# Designing a nanobody against a DUF4351 domain-containing protein

The target is a bacterial DUF4351 domain-containing protein, possibly a single domain of it: MLMTVAERLEKRGEARGRVEGEAKGRNAILSRQLAKRFGQDIFDISLQERLRSATPEQLDHWAERILDAKTLEEVFEE

The starting nanobody, numbered sequentially along its chain: QVQLQESGGGLVQAGGSLRLSCAASGNSISDDIIGWYRQAPGKEREFVAAINDEGKPSYADSVKGRFTISRDNAKNTVYLQMNSLKPEDTAVYYCASIEYFYWGQGTQVTVSS

Predicted starting complex, target first:
């Protein structure tokens, strides 16, 4: 069924209130993907800080690279 | 939101055993990847072991065969069984939620020769 204009506006307001929650979700998904590809033992302090401080754009970029990278280092290359 | 609290540390003779607990409060960690880390004086904090949401463990080479990580989701707790302890295992041990960056305050393990 089609959403009303009012329902779309409510959903948009909720999405804005969840921006920080979505950033944490991106981090969790990427961390899980990295663990699957490169092992759970890669998460030294440096990597955790890099992931914690990343912008949504960086996280999205790295999520795209993880499928093609041959090494952990290649995920983070420009 | 999630607080992690380590316990079970102490003084033990070389060759001995300790069991560390990482108890979570504030939210469930049943879906989280939980790791144990340690920091010896003058050294950087290093990875020890991790367990994922499916119960698959991973270990640093230095502890393989001696340490066992496990989880009990009903108790919202992760364990590190440490056997055949060596003086080199002396450190503060921390648990962490790897994906969400929550850290405990640490528990001291001291292995005397």
């Amino acid at each position: 069924m089609l959403m009303t204009v009012a329902e779309r506006l409510e959903k948009r307001g909720e999405a804005r209130g969840r921006v920080e929650g979505e950033a944490k979700g991106r981090n969790a998904i990427l961390s899980r993907q990295l663990a699957k590809r490169f092992g759970q033992d890669i998460f030294d302090i440096s990597l955790q800080e890099r992931l914690r401080s990343a912008t949504p754009e960086q996280l999205d970029h790295w999520a795209e690279r993880i499928l093609d990278a041959k090494t952990l280092e290649e995920v983070f290359e420009e | 939101q999630v607080q992690l609290q380590e316990s079970g540390g102490g003084l033990v003779q070389a060759g001995g055993s300790l069991r560390l607990s990482c108890a979570a409060s504030g939210n469930s960690i049943s879906d989280d990847i939980i790791g144990w880390y340690r920091q010896a004086p003058g050294k950087e904090r290093e990875f020890v072991a991790a367990i994922n949401d499916e119960g698959k463990p991973s270990y640093a080479d230095s502890v393989k065969g001696r340490f066992t990580i496990s989880r009990d989701n009903a108790k919202n707790t992760v364990y590190l069984q440490m056997n055949s302890l060596k003086p080199e295992d002396t450190a503060v041990y921390y648990c962490a939620s790897i994906e969400y960056f929550y850290w405990g305050q640490g528990t001291q393990v001291t292995v005397s020769s």

All structures and outcomes here are computed predictions about the binding interface, not measurements.

## CDR2 and CDR3

What does P57Q+E99I do, when CDR2's P57 only grazes target Q40, while CDR3's E99 lies against target A28 and S31 and forms a salt bridge with target R32?

Predicted binding improves, and this candidate becomes the current lead. Q57 still grazes Q40, and I99 rests against A28, S31 and R32. Binder N52 gains contact with Q40, while binder D53 loses its salt bridge to R32. Nonpolar packing may suit this helix better than charge pairing, though neither change can be credited alone.

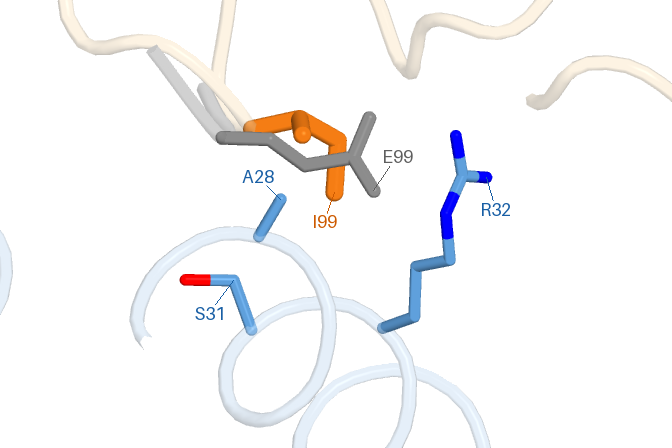
E99I beside target A28, S31 and R32, with the old side chain gray, the new one orange and target residues blue. Throughout, dashed lines are the polar contacts of just the one model drawn; only those that persist from model to model count as bonds in the text.

CDR2's K56 hydrogen-bonds to target Q40 through its backbone. What follows when K56E reverses its charge?

Predicted binding is essentially unchanged, so K56 stays. E56 makes the same bond, which probably depends little on side-chain charge.

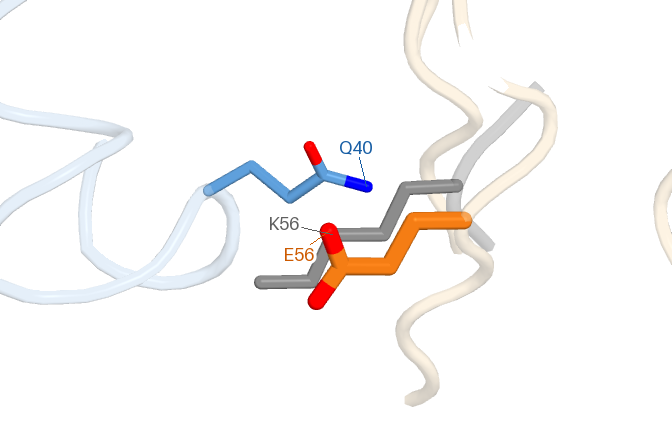
K56E beside target Q40.

How does Y102E fare, replacing a CDR3 tyrosine that just brushes target K24?

It comes out about level in the prediction and is not kept. E102 finds no lasting partner, and binder Y100 loses contact with target A28. A nearby lysine is apparently not enough to secure a salt bridge.

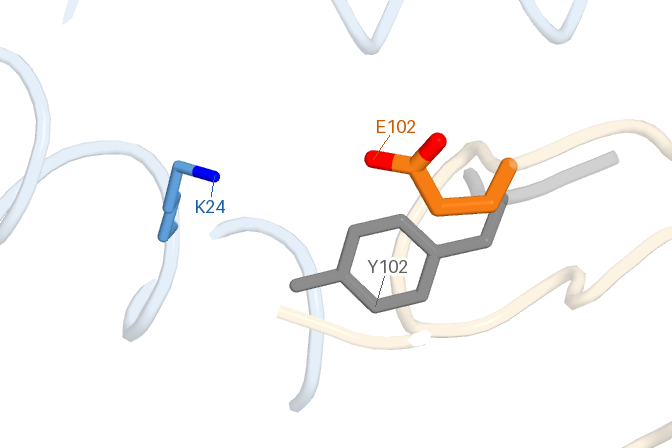
Y102E near target K24.

What if K56V puts a short, nonpolar side chain on the residue whose backbone bonds to target Q40?

By the model, the candidate is about as likely to bind as the current lead, which stands. V56 preserves the bond, again suggesting that the main chain does the work.

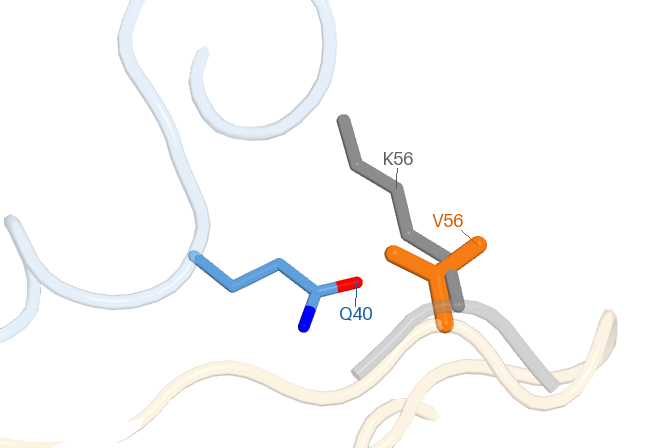
K56V beside target Q40.

CDR2's A50 makes only faint contact with target Q40. What is the effect of A50H?

Predicted binding is sharply reduced, and the change is dropped. The model cannot place this nanobody confidently, so there are no contacts to explain why. The histidine ring may be too bulky for the site.

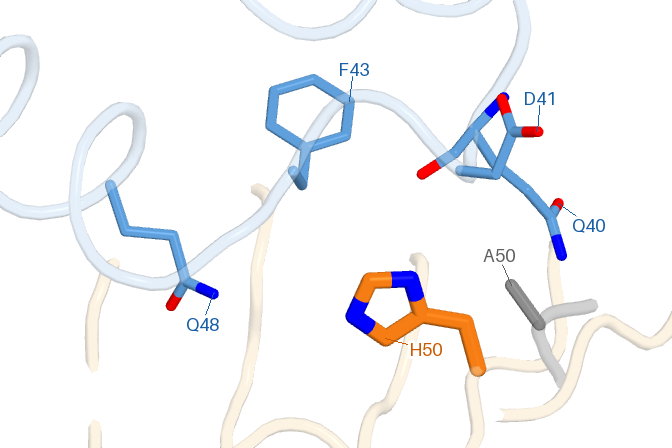
A50H with target Q40, D41, F43 and Q48.

And what does A50P do to that same alanine at the edge of target Q40?

Predicted binding holds steady, and A50 remains. P50 nestles against Q40 and forms a backbone hydrogen bond to it, while binder Y37 and F47 gain contact with target I45 and F43, respectively. Compact proline plausibly fits where histidine does not.

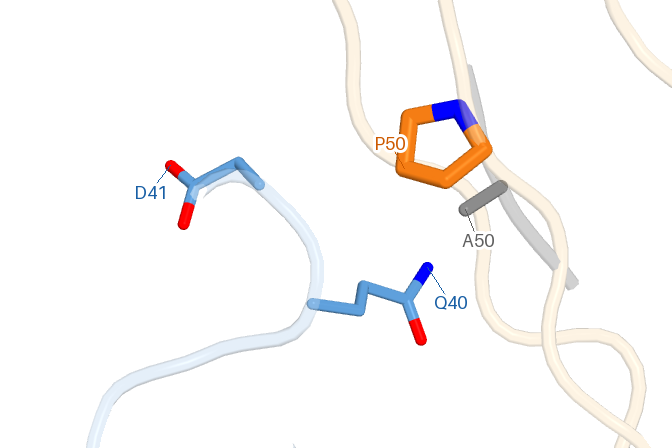
A50P with target Q40 and D41.

## CDR3 and the helix around target A28

CDR3's Y100 lies against target A28. How does Y100K compare?

It falls behind in the prediction and is discarded. K100 has no stable contact. Elsewhere, binder Y37 and N52 lose hydrogen bonds to target Q48 and Q40, and binder F47 leaves target D41, although new packing appears on target F43 and I45. A flexible, charged chain probably covers A28 less well than a ring.

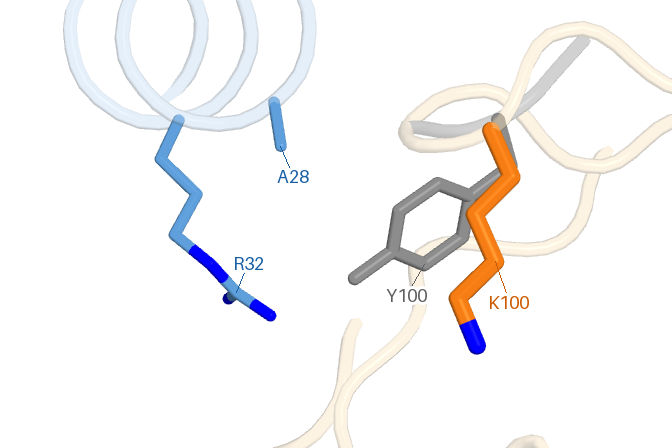
Y100K with target A28 and R32.

What happens when Y100W replaces that tyrosine on target A28 with a larger ring?

The prediction is about even, so Y100 stays. W100 covers A28 and reaches target K24, with some reshuffling of CDR2 contacts around target Q40. An aromatic face seems useful here, but extra size brings no evident gain.

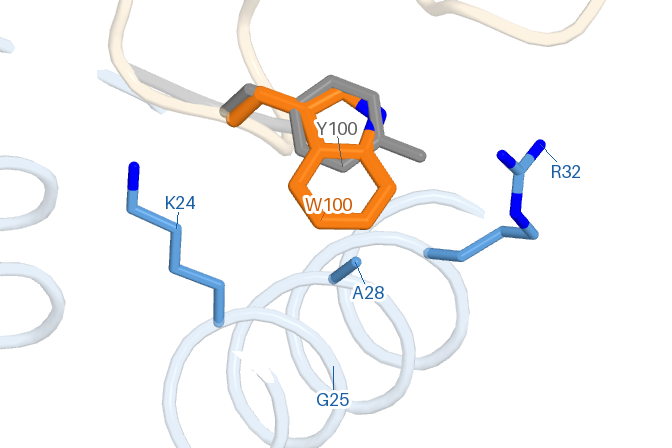
Y100W with target K24, G25, A28 and R32.

Binder I99 touches target A28, S31 and R32. What comes of trimming it with I99V?

Predicted binding hardly moves, and the current lead keeps I99. Valine retains A28 and R32 but not S31, and binder Y100 gains a hydrogen bond to R32. Either branched, nonpolar side chain appears adequate.

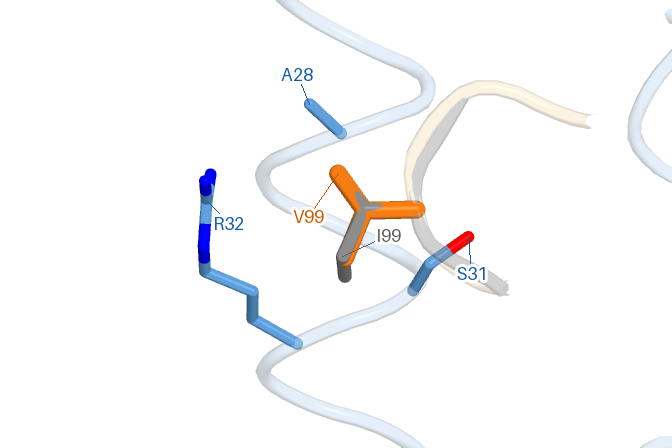
I99V with target A28, S31 and R32.

## CDR1 and CDR2

CDR2's N52 sits against target Q40 and hydrogen-bonds to it. Where does N52I leave the design?

It is far less likely to bind, by the model, and N52 stays. No reliable arrangement of the complex emerges. Isoleucine's side chain cannot hydrogen-bond to glutamine, which may be the cause.

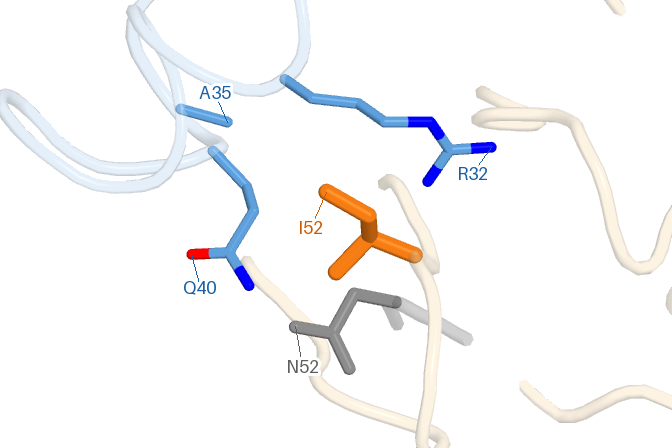
N52I with target R32, A35 and Q40.

CDR1's D32 has no consistent contact with the target. What does D32R do?

The candidate comes out far behind in the prediction and is set aside. Its placement is uncertain, and contacts do not explain the loss. A long, positive side chain might disturb CDR1 or be repelled by the target's basic residues.

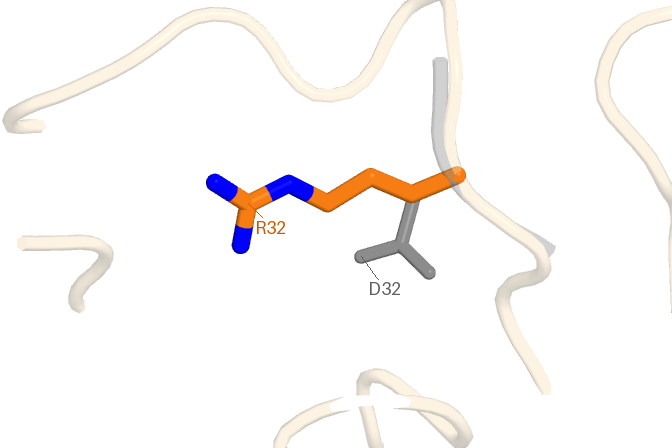
The binder's D32R, with no target residue near enough to draw.

CDR1's D31 bonds to target R32 through its backbone, and CDR3's Y102 skims target K24. What results from D31N+Y102W?

Predicted binding is about the same, and neither change is carried forward. N31 keeps the backbone hydrogen bond, while W102 makes no lasting contact. The negative charge at position 31 looks dispensable.

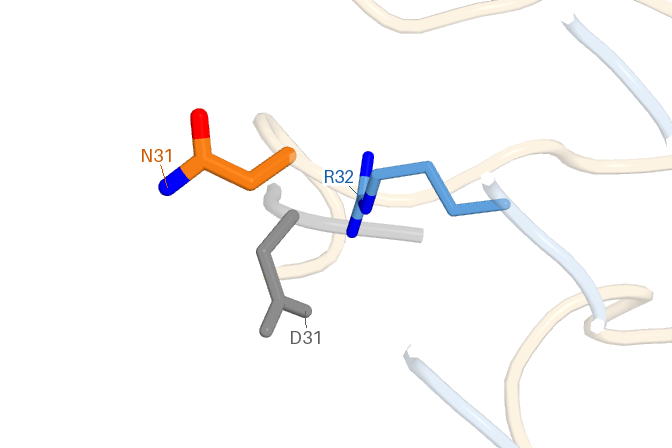
D31N beside target R32.

How does N52L fare, putting leucine in place of the asparagine that touches and hydrogen-bonds to target Q40?

Predicted binding drops steeply, and the change is rejected. Again the model finds no convincing placement. With two differently branched hydrocarbons faring alike, the missing polar amide is a likely reason.

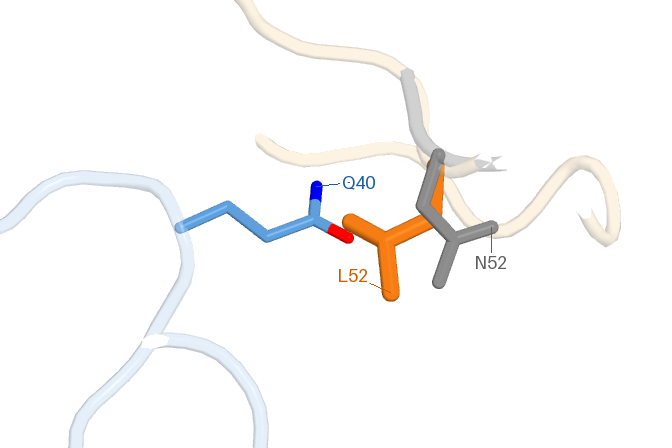
N52L laid onto the current lead's pose, beside target Q40.

What about D31T, at the CDR1 residue whose backbone bonds to target R32?

This candidate roughly ties in the prediction, so D31 remains. T31 makes the same bond, as asparagine does, suggesting that several small polar side chains serve equally.

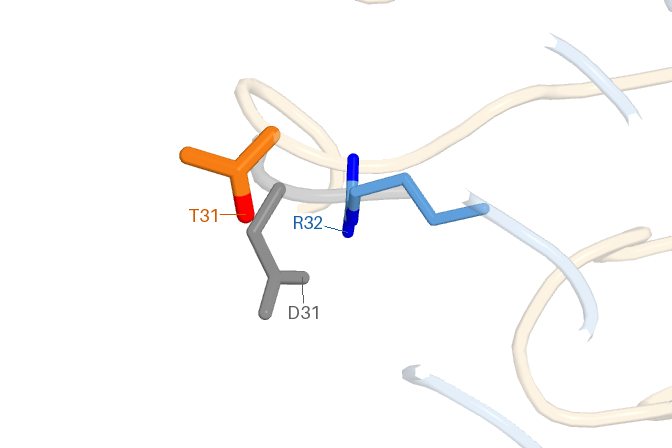
D31T beside target R32.

## CDR3 and the helices carrying target N27 and Q48

CDR3's F101 rests against target N27, L51 and R52. What happens with F101Q?

The candidate comes out ahead in the prediction and becomes the current lead. Q101 hydrogen-bonds to target N27 and S31, and binder Y100 gains a bond to target R32. At target Q40, binder A50 adds a backbone bond and binder S58 adds packing, while binder N52 loses its packing. An amide probably satisfies the polar groups of N27 and S31 as a phenyl ring cannot.

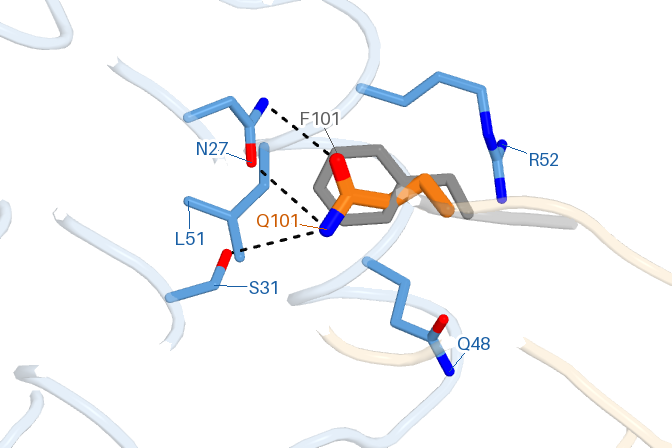
F101Q with target N27, S31, Q48, L51 and R52.

CDR3's S97 lightly contacts target Q48. What does removing its side chain with S97G do?

By the model, this candidate is more likely to bind, and it takes over as the current lead. G97 has no regular target contact, binder D31 loses a salt bridge to target R32, and binder Q101 loses its bond to target S31. The contacts therefore do not explain the gain; glycine may let the loop settle with less strain.

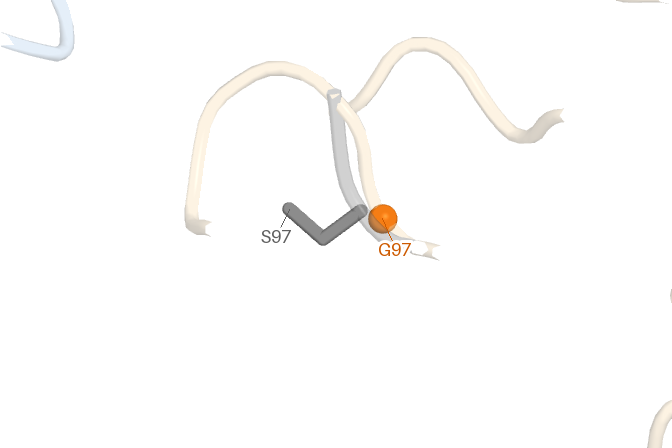
S97G, with no target residue near enough to draw.

## CDR2 and the loop around target Q40

CDR2's S58 touches and hydrogen-bonds to target Q40, while CDR3's Y100 covers target A28 and bonds to target R32. How does S58H+Y100T fare?

Predicted binding is greatly reduced, and neither change is kept. The nanobody shifts, with H58 against target Q40 and F43 and the T100 backbone bonded to target K24. Among other rearrangements, binder Y37 loses its bond to target Q48, binder F47 leaves target D41, and binder R45 nears the like-charged target R52. Lost hydrogen bonds and repulsion may both contribute, but the two changes cannot be separated.

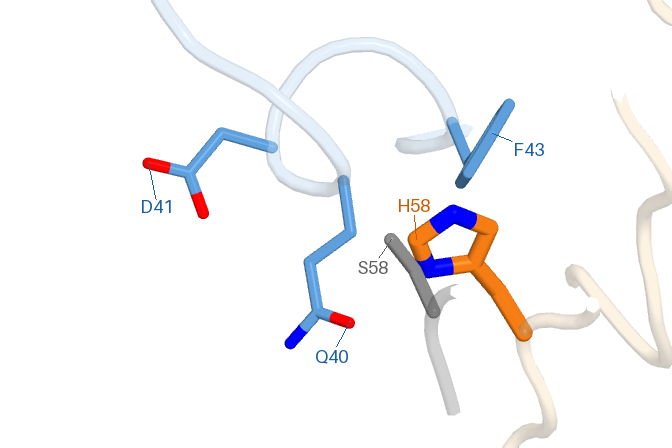
S58H with target Q40, D41 and F43.

In CDR2, I51 scarcely meets target Q40, and K56 bonds to it through the backbone. What does I51L+K56Y do?

It lands far behind in the prediction, leaving the current lead in place. There is no trustworthy complex to inspect. Position 56 tolerates glutamate and valine, so L51 may be distorting the loop, but a bulky Y56 could also be responsible.

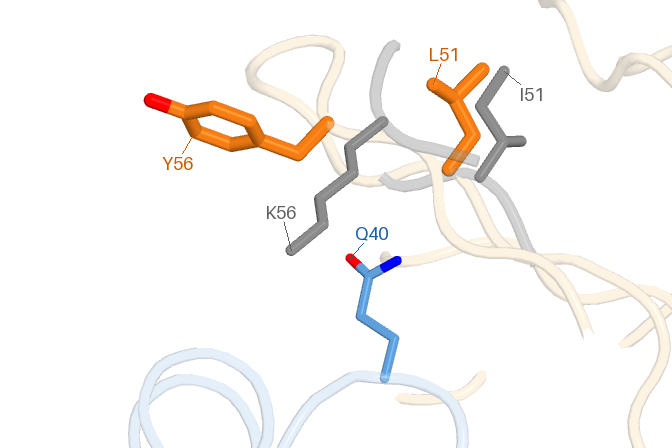
I51L+K56Y near target Q40.

## What this target wants from a binder

The best design overall carries P57Q+S97G+E99I+F101Q: QVQLQESGGGLVQAGGSLRLSCAASGNSISDDIIGWYRQAPGKEREFVAAINDEGKQSYADSVKGRFTISRDNAKNTVYLQMNSLKPEDTAVYYCAGIIYQYWGQGTQVTVSS

It comes out far ahead of the starting nanobody in the prediction, and its interface is modelled with moderate confidence.

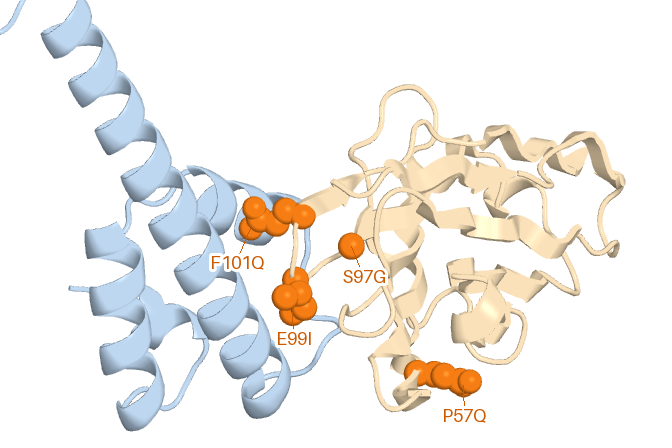
The final complex, with the target pale blue, the binder pale orange and side chains that differ from the start as orange spheres.

Around target Q40, the predictions favor hydrogen-bonding side chains at binder N52 and S58, a compact residue at 50, and backbone bonds from 50 and 56. Along the target helix from N27 to R32, they favor a branched, nonpolar residue at binder position 99, an aromatic at 100 and glutamine at 101, with glycine at 97 earlier in the loop. Binder I98 and framework residues Y37, R45, F47 and W103, all left unvaried, cover target D41, F43, I45 and Q48.

Binder positions 31, 56 and 102 accept several side chains without predicted gain. The predictions disfavor aliphatic residues at 52, histidine at 50, arginine at 32 and lysine at 100, as well as the pairs S58H+Y100T and I51L+K56Y.